# Shaping a minibinder against a bacterial mercury transporter

Our target is a bacterial mercury transporter, or possibly one domain of it.

Here is its sequence: MTAIKVEGMSCEHCVQSVTKALESIPGLENIHVDLQKKQAQFTAKGPISMDLVHQAIRKIGFESSDMDS

The site spans two helical stretches of the target, one running from H13 to S24 and the other carrying K59 and I60. Beside them lie loop residues G8, S10, C11, G61 and F62, and strand residues E7 and E63.

We start from this 93-residue minibinder, which meets the site with its beta sheet: SNLREVEVDLELLEFKDGEVTVLERTVMRFTARSAKDAARIIADYVMDELGLDEKKTEISWDINLKGDLLVFLDDENGNFWQVVAYGFARHLQ

Folding the sequences together gives this model.
């Protein structure tokens, strides 16, 4: 289970767009975006680029970073 | 709130079949008195471009941390679109 920080979400459509952006990354599974915790969680089938994960979220207008920040 | 002249670069994003694609990049110029007002104007433009029925489309909006206006459109068939209007907040404050 991998968790990331996602800042700037204030509504359920924000959550929906982040969820869909993560769904566009091959190999990500069990995606859960939490509005109140400002986090997204997922598992990966094999190695993934965290840069690609962060970029997908930033492209749609939110801030994304590793939990250790 | 005062009616303000707004000029924004925007991107229209489509979320379909596990893909996020840019359908359009354009500049819109309009007048608005609030983020809510601007979001409606942008949503109306998008519904016209996509042939969406207002009565069957759910619209919402948000301002992100960079001051961009985000407008979301969700229709009855599960289709989902998002607009990013860059730098919008500078026009209303």

Every structure and outcome here is computed rather than measured. Each round makes one or more substitutions in the binder and compares the variant with the running best.

## 1. L13P, F15L and D62S

On the binder's first strand, L13 touches target I60, and F15 lies against target S17, K20 and I60. On the third strand, D62 hydrogen-bonds to target S10 and touches C14. With all three replaced, the variant scores far below the starting design.

No reliable bound arrangement emerges. Proline may disrupt the strand, but we cannot separate its effect from the others.

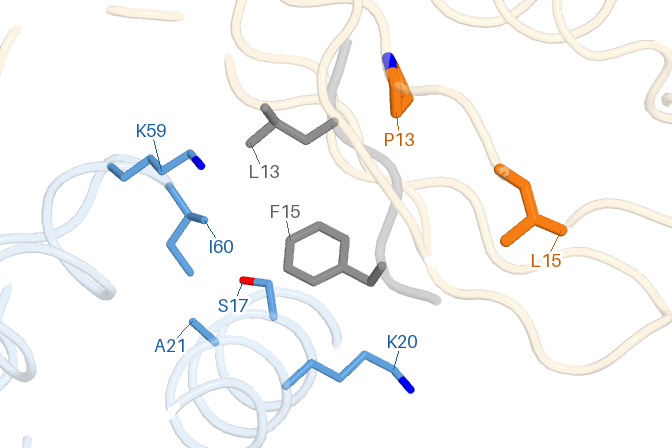
F15L and L13P laid onto the earlier design's pose, with old side chains gray, new ones orange, and target residues, including S17, K20 and I60, blue. Here and below, any dashes link polar atoms that lie close in one sampled model; the text follows the consensus of the predictions, so the two can differ.

## 2. L13Y, L70V and Q82M

Binder L13, the neighbour of target I60, now changes along with L70, which touches target F62 from the fourth strand, and Q82, which hydrogen-bonds from the fifth to target S17 and the backbone of I60. The result scores far below the start.

The binder's placement is uncertain. Methionine cannot reproduce glutamine's hydrogen bonds, though any of the substitutions could be responsible.

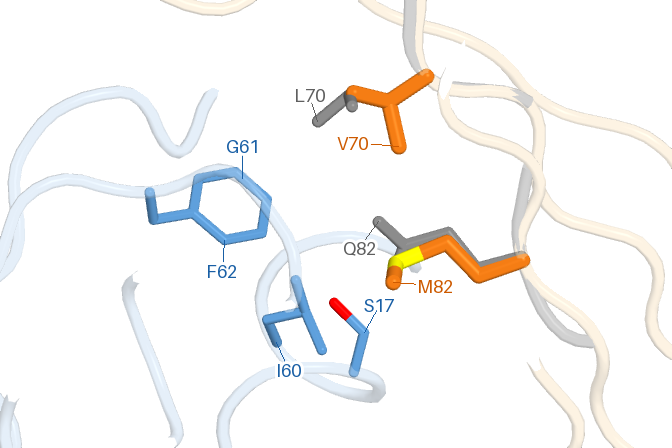
Q82M and L70V laid onto the earlier design's pose, near target S17, I60, G61 and F62.

## 3. F72V

Binder F72, on the fourth strand, rests its ring against target H13 and C14. Valine in its place scores far below the starting design.

This change alone leaves the binder without a dependable position on the target. The likely lesson is that the ring provides central packing that a short side chain cannot supply.

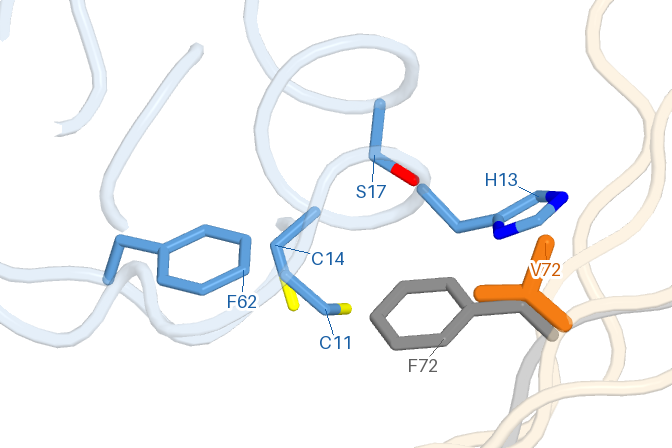
F72V with target C11, H13, C14, S17 and F62.

## 4. E58Y, F72L and Q82R

Here we change third-strand E58, which touches target H13, together with F72, against H13 and C14, and Q82, the hydrogen-bond partner of S17 and I60. This combination scores far below the start, which remains the running best.

There are no trustworthy new contacts to inspect. Losing the F72 ring is a plausible cause, but the bulkier tyrosine and arginine may contribute.

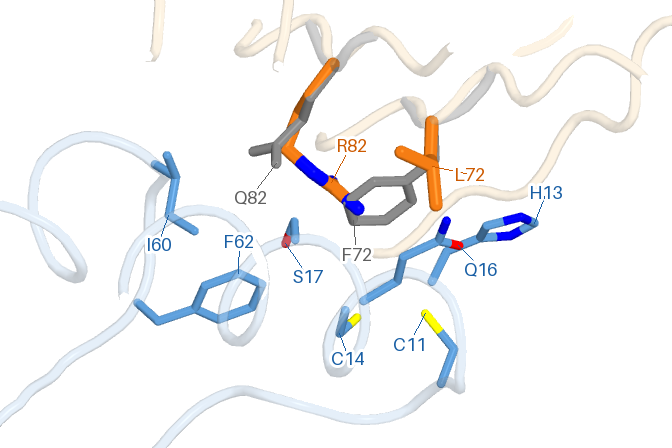
F72L and Q82R laid onto the earlier design's pose, near target H13, C14, S17 and I60.

## 5. G18Y

Binder G18 sits in a loop and only grazes target E23 and S24. With tyrosine there, the design scores above the running best, and we carry G18Y forward.

The tyrosine lies against target E23. Glycine has no side chain to offer, so the gain probably comes from extending the interface along this helix.

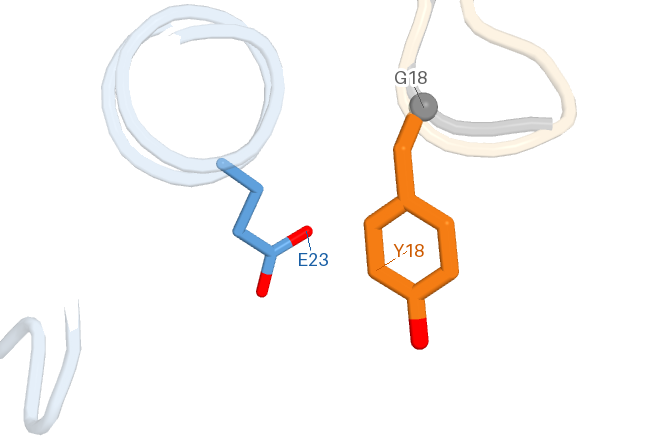
G18Y beside target E23.

## 6. V84I

On the binder's fifth strand, V84 hardly reaches target I60. Isoleucine scores above the running best, so V84I is kept too.

The new side chain settles against I60. It is just one carbon larger, and that extra reach seems to close a gap beside a hydrophobic target residue.

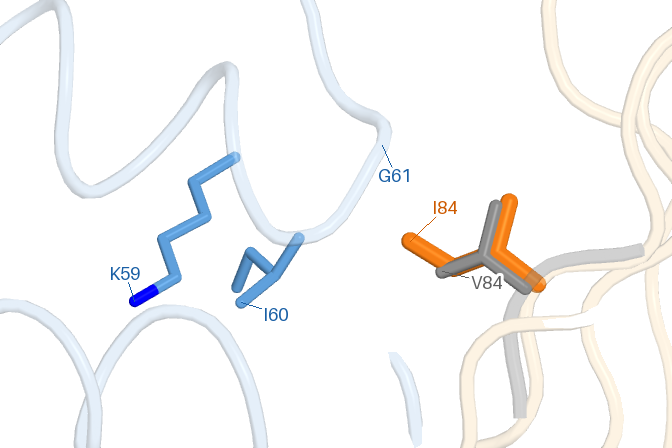
V84I with target K59, I60 and G61.

## 7. L65Y

Now consider binder L65, a loop residue in contact with target E7 and G8. The tyrosine variant scores below the running best.

Its ring meets target F62 and E63 instead. Those contacts apparently do not make up for leaving the spot that leucine occupies, and we keep L65.

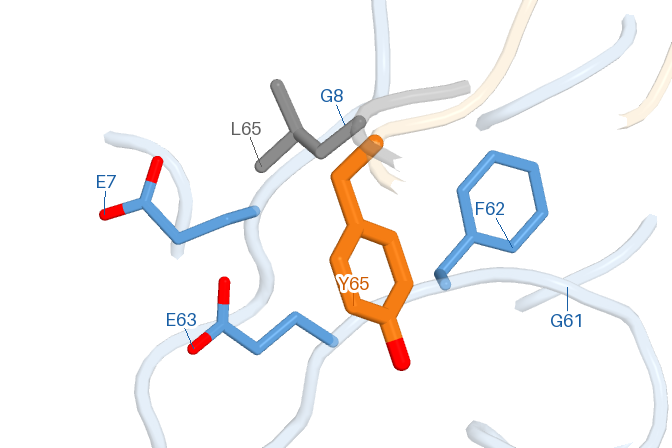
L65Y among target E7, G8, F62 and E63.

## 8. D62F

We return to binder D62, which hydrogen-bonds to target S10 and touches C14. Putting phenylalanine here gives a design that scores below the running best.

The ring spreads over target G8, S10, C14 and F62, but the hydrogen bond is gone. Broader contact need not mean a better fit, and this target loop may prefer a compact, polar partner.

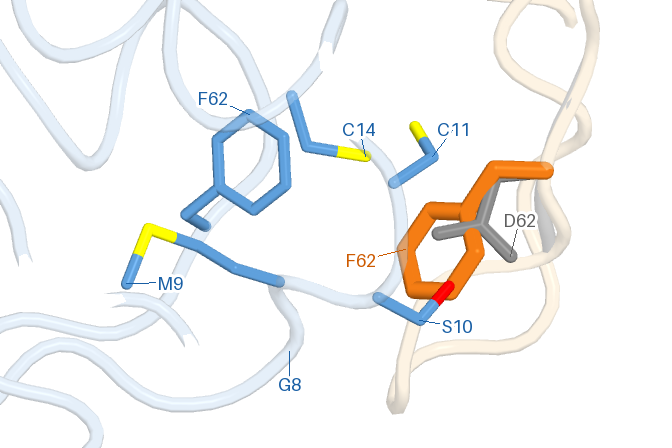
D62F with target G8, S10, C14 and F62.

## 9. E58D, D62N and D74E

In the running best, binder E58 has no consistent target contact. D62 still engages target S10 and C14, while D74, on the fourth strand, only brushes H13 and Q16. Together, the substitutions score above the running best, and all three go forward.

D58 touches target H13. N62 keeps the aspartate's contacts and adds a hydrogen bond to the backbone of target G8, plausibly because an amide can donate where a carboxylate cannot. The longer E74 hydrogen-bonds to target H13 and Q16. Each could help, and this round cannot divide the credit.

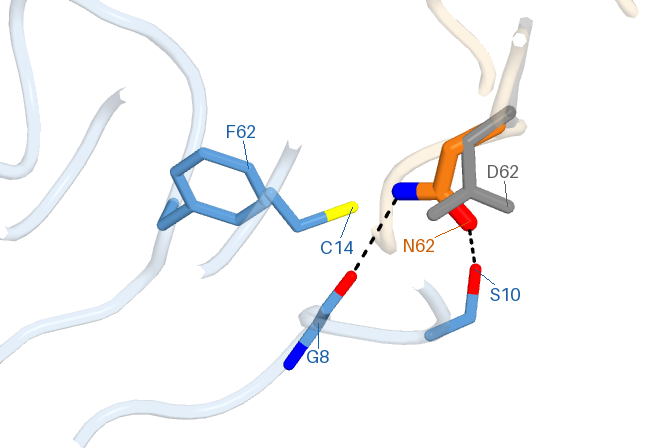
D62N with target G8, S10, C14 and F62.

## 10. E74I

What happens when binder E74, hydrogen-bonded to target H13 and Q16, becomes isoleucine? The design scores below the running best.

Isoleucine touches H13 but cannot form those bonds. Elsewhere, binder D58 loses touch with target H13, and F72 loses a contact it has by now with target C11. This suggests that glutamate's polar bonds also help seat the surrounding sheet.

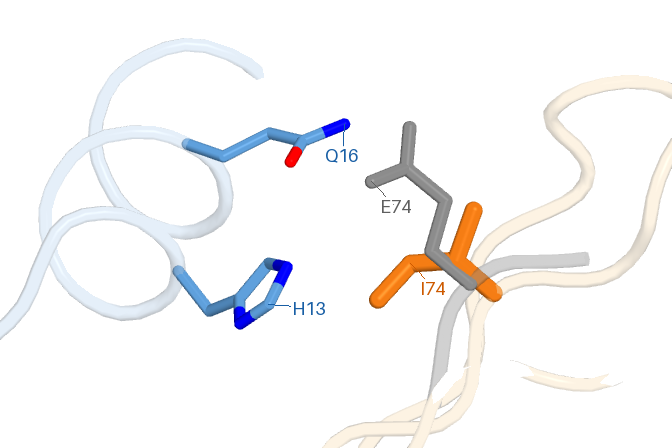
E74I beside target H13 and Q16.

## 11. N62Y

Binder N62 hydrogen-bonds to target S10 and the G8 backbone, and rests against C14. Tyrosine at this position scores below the running best.

It keeps a bond to G8 and contacts target G8, S10, C14 and F62, but the S10 bond disappears, as does binder F72's contact with target C11. Both aromatic residues tried here give up the S10 bond, so that loss, their bulk, or both may be the cost.

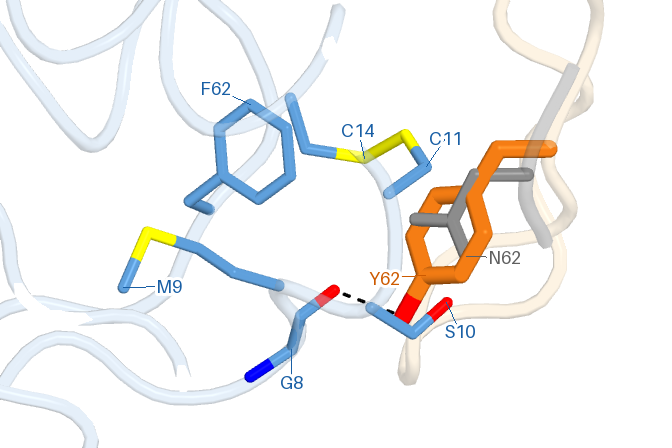
N62Y with target G8, S10, C11, C14 and F62.

## 12. V20I

From the second strand, binder V20 makes only glancing contact with target K20, A21, S24 and I60. The isoleucine variant scores about level with the running best, so valine stays.

I20 now leans on target A21, while binder L13 loses target I60 and binder L65 loses target G8. The gain and the losses may simply cancel.

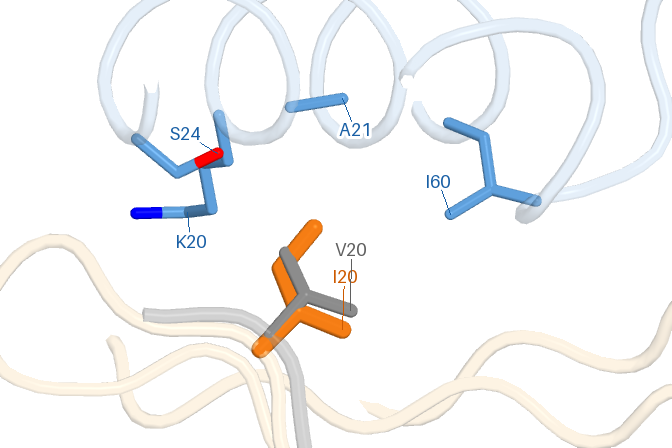
V20I with target K20, A21, S24 and I60.

## 13. E74N

Next, binder E74, the partner of target H13 and Q16, becomes a shorter, neutral polar residue. This scores below the running best.

Asparagine bonds only to Q16. Binder D58 switches from packing against target H13 to hydrogen-bonding with it, apparently without making up the difference. Polarity alone seems insufficient at position 74, where glutamate's length or charge probably matters.

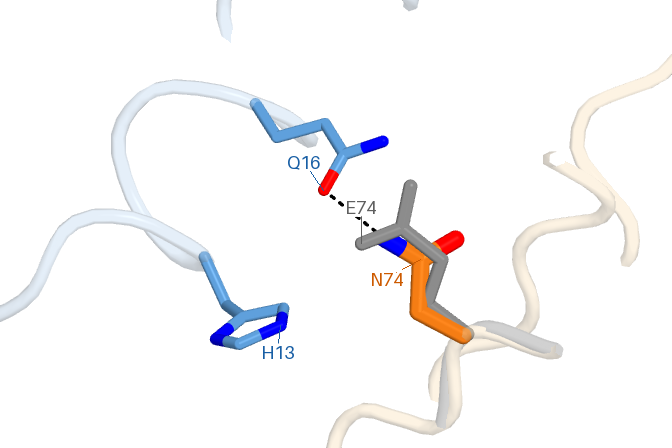
E74N beside target H13 and Q16.

## 14. F72I

In the running best, binder F72 covers target C11, H13 and C14. With isoleucine substituted, the design scores far below it.

I72 still touches H13 and C14 but misses C11, and binder L65 loses target G8. These changes look modest for so large a drop. Taken with valine's result, they suggest that the broad, flat ring offers a fit that branched hydrophobic side chains cannot match.

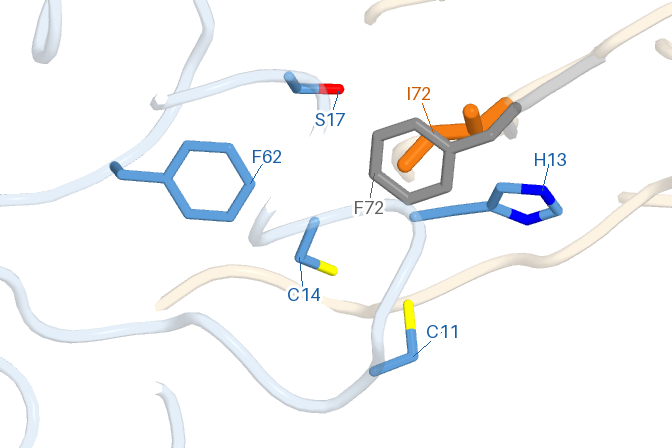
F72I with target C11, H13, C14, S17 and F62.

## 15. I84Q

Binder I84, which sits against target I60, now becomes polar. Glutamine scores roughly even with the running best, and we retain isoleucine.

Q84 preserves the I60 contact and adds a hydrogen bond to the backbone of target K59. Reaching I60 may therefore matter more than being strictly hydrophobic.

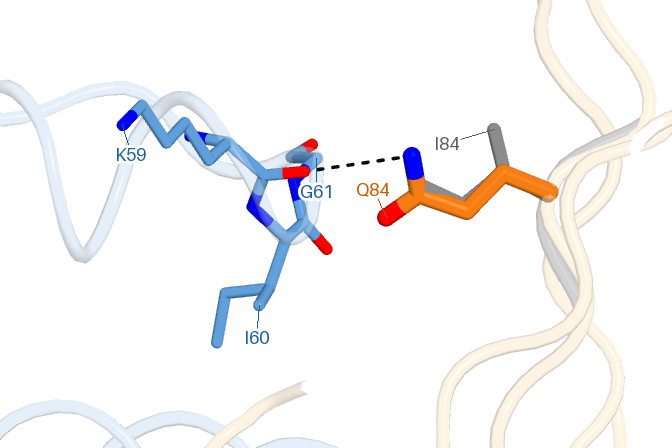
I84Q with target K59, I60 and G61.

## 16. F80L

On the fifth strand, binder F80 lies along target H13, Q16, S17 and K20. A leucine here scores about the same as the running best and is not carried forward.

It keeps Q16, S17 and K20 but gives up H13, against which binder E74 now packs. That compensation may explain why this ring can be spared.

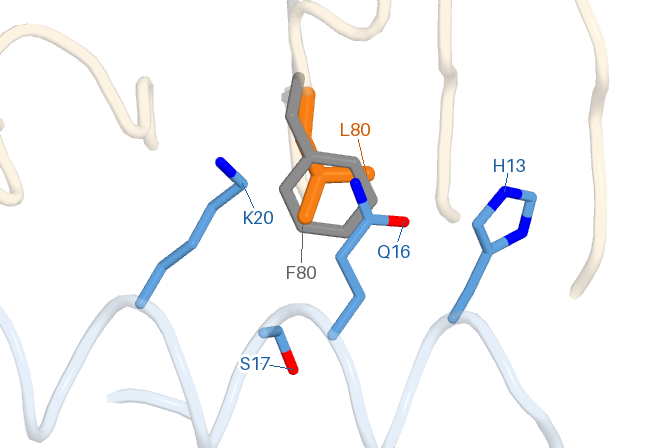
F80L along target H13, Q16, S17 and K20.

## 17. S60H, F80W and I84W

Three binder residues grow at once. Third-strand S60 touches and hydrogen-bonds to target H13, F80 contacts H13, Q16, S17 and K20, and I84 meets I60. The variant scores far below the running best.

H60 keeps serine's contacts. W80 touches target H13, Q16 and K20 and hydrogen-bonds to S17, while W84 spans K59, I60 and G61. However, binder D58 loses target H13, F72 loses C11, and E74 loses its bond to H13. The combined bulk may shift the sheet, though no single substitution can be blamed.

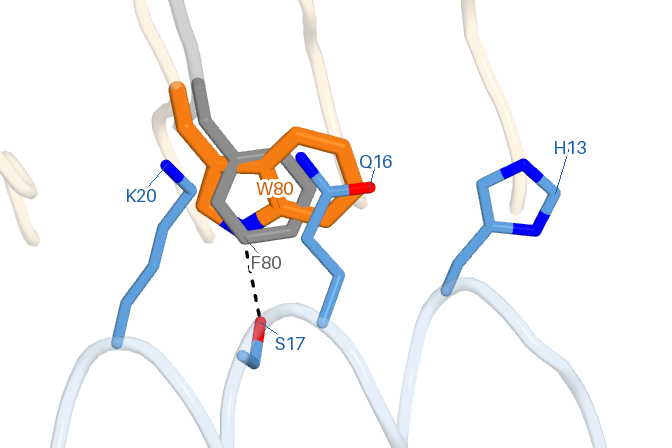
F80W along target H13, Q16, S17 and K20.

## 18. Y18R, V20L and N62T

Binder Y18 rests on target E23, V20 skims K20, A21, S24 and I60, and N62 bonds to G8 and S10 while touching C14. With all three substituted, the design scores about on a par with the running best, which stays in place.

R18 touches target E23 and hydrogen-bonds to the backbones of E23 and L28. L20 only grazes S24 and I60, and T62 keeps just the S10 bond. Binder L13 also loses target I60, and F15 loses S17. Arginine's new bonds may offset these losses, but the effects are not isolated.

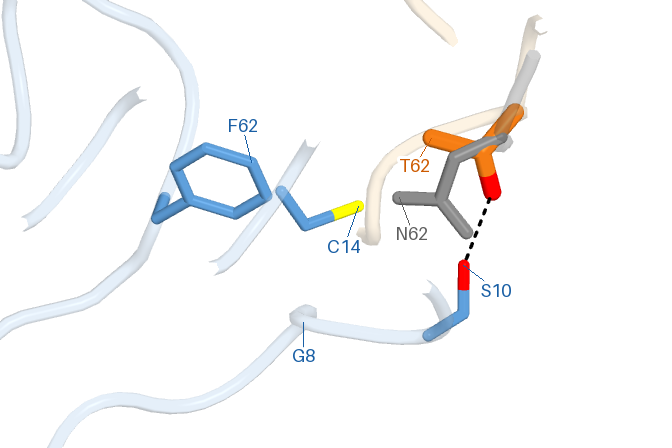
N62T with target G8, S10, C14 and F62.

## What this target wants

The overall best is the design from round 9, carrying G18Y, E58D, D62N, D74E and V84I. It scores far above the start, and its interface is predicted with confidence.

Here is its sequence: SNLREVEVDLELLEFKDYEVTVLERTVMRFTARSAKDAARIIADYVMDELGLDEKKTDISWNINLKGDLLVFLEDENGNFWQVIAYGFARHLQ

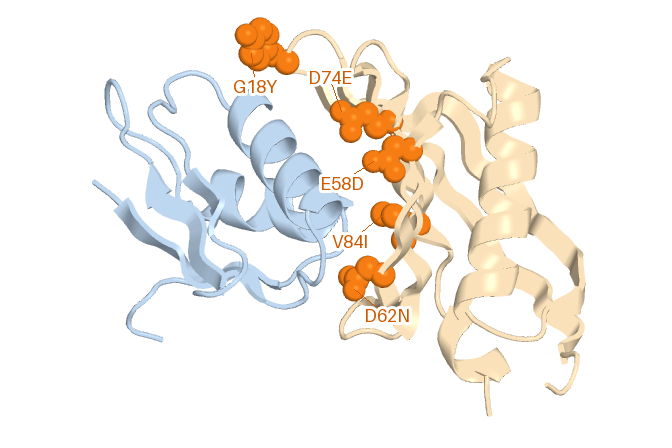
The whole final complex, with the target pale blue, the binder pale orange, and side chains that differ from the start as orange spheres.

The predictions favor a sheet with phenylalanine at binder position 72, covering target C11, H13 and C14. Around that ring, they favor glutamate at 74 to bond with target H13 and Q16, and a compact polar residue at 62, such as asparagine, to bond with target S10. Position 84 needs enough length to reach target I60, as isoleucine and glutamine both do. Position 18 benefits from a side chain that reaches target E23, position 80 accepts phenylalanine or leucine, and enlarging V20 brings no evident gain.

The best design also keeps hydrophobic L13, F15 and L70 against target I60 or F62, D58 beside target H13, and hydrogen bonds from S60, N64 and Q82, although none of these is tested alone.

Above all, the predictions argue against trading F72 for a smaller branched residue. They also disfavor aromatic rings at binder position 62, tyrosine at 65, a residue at 74 that cannot bond to both partners, and enlarging 60, 80 and 84 together.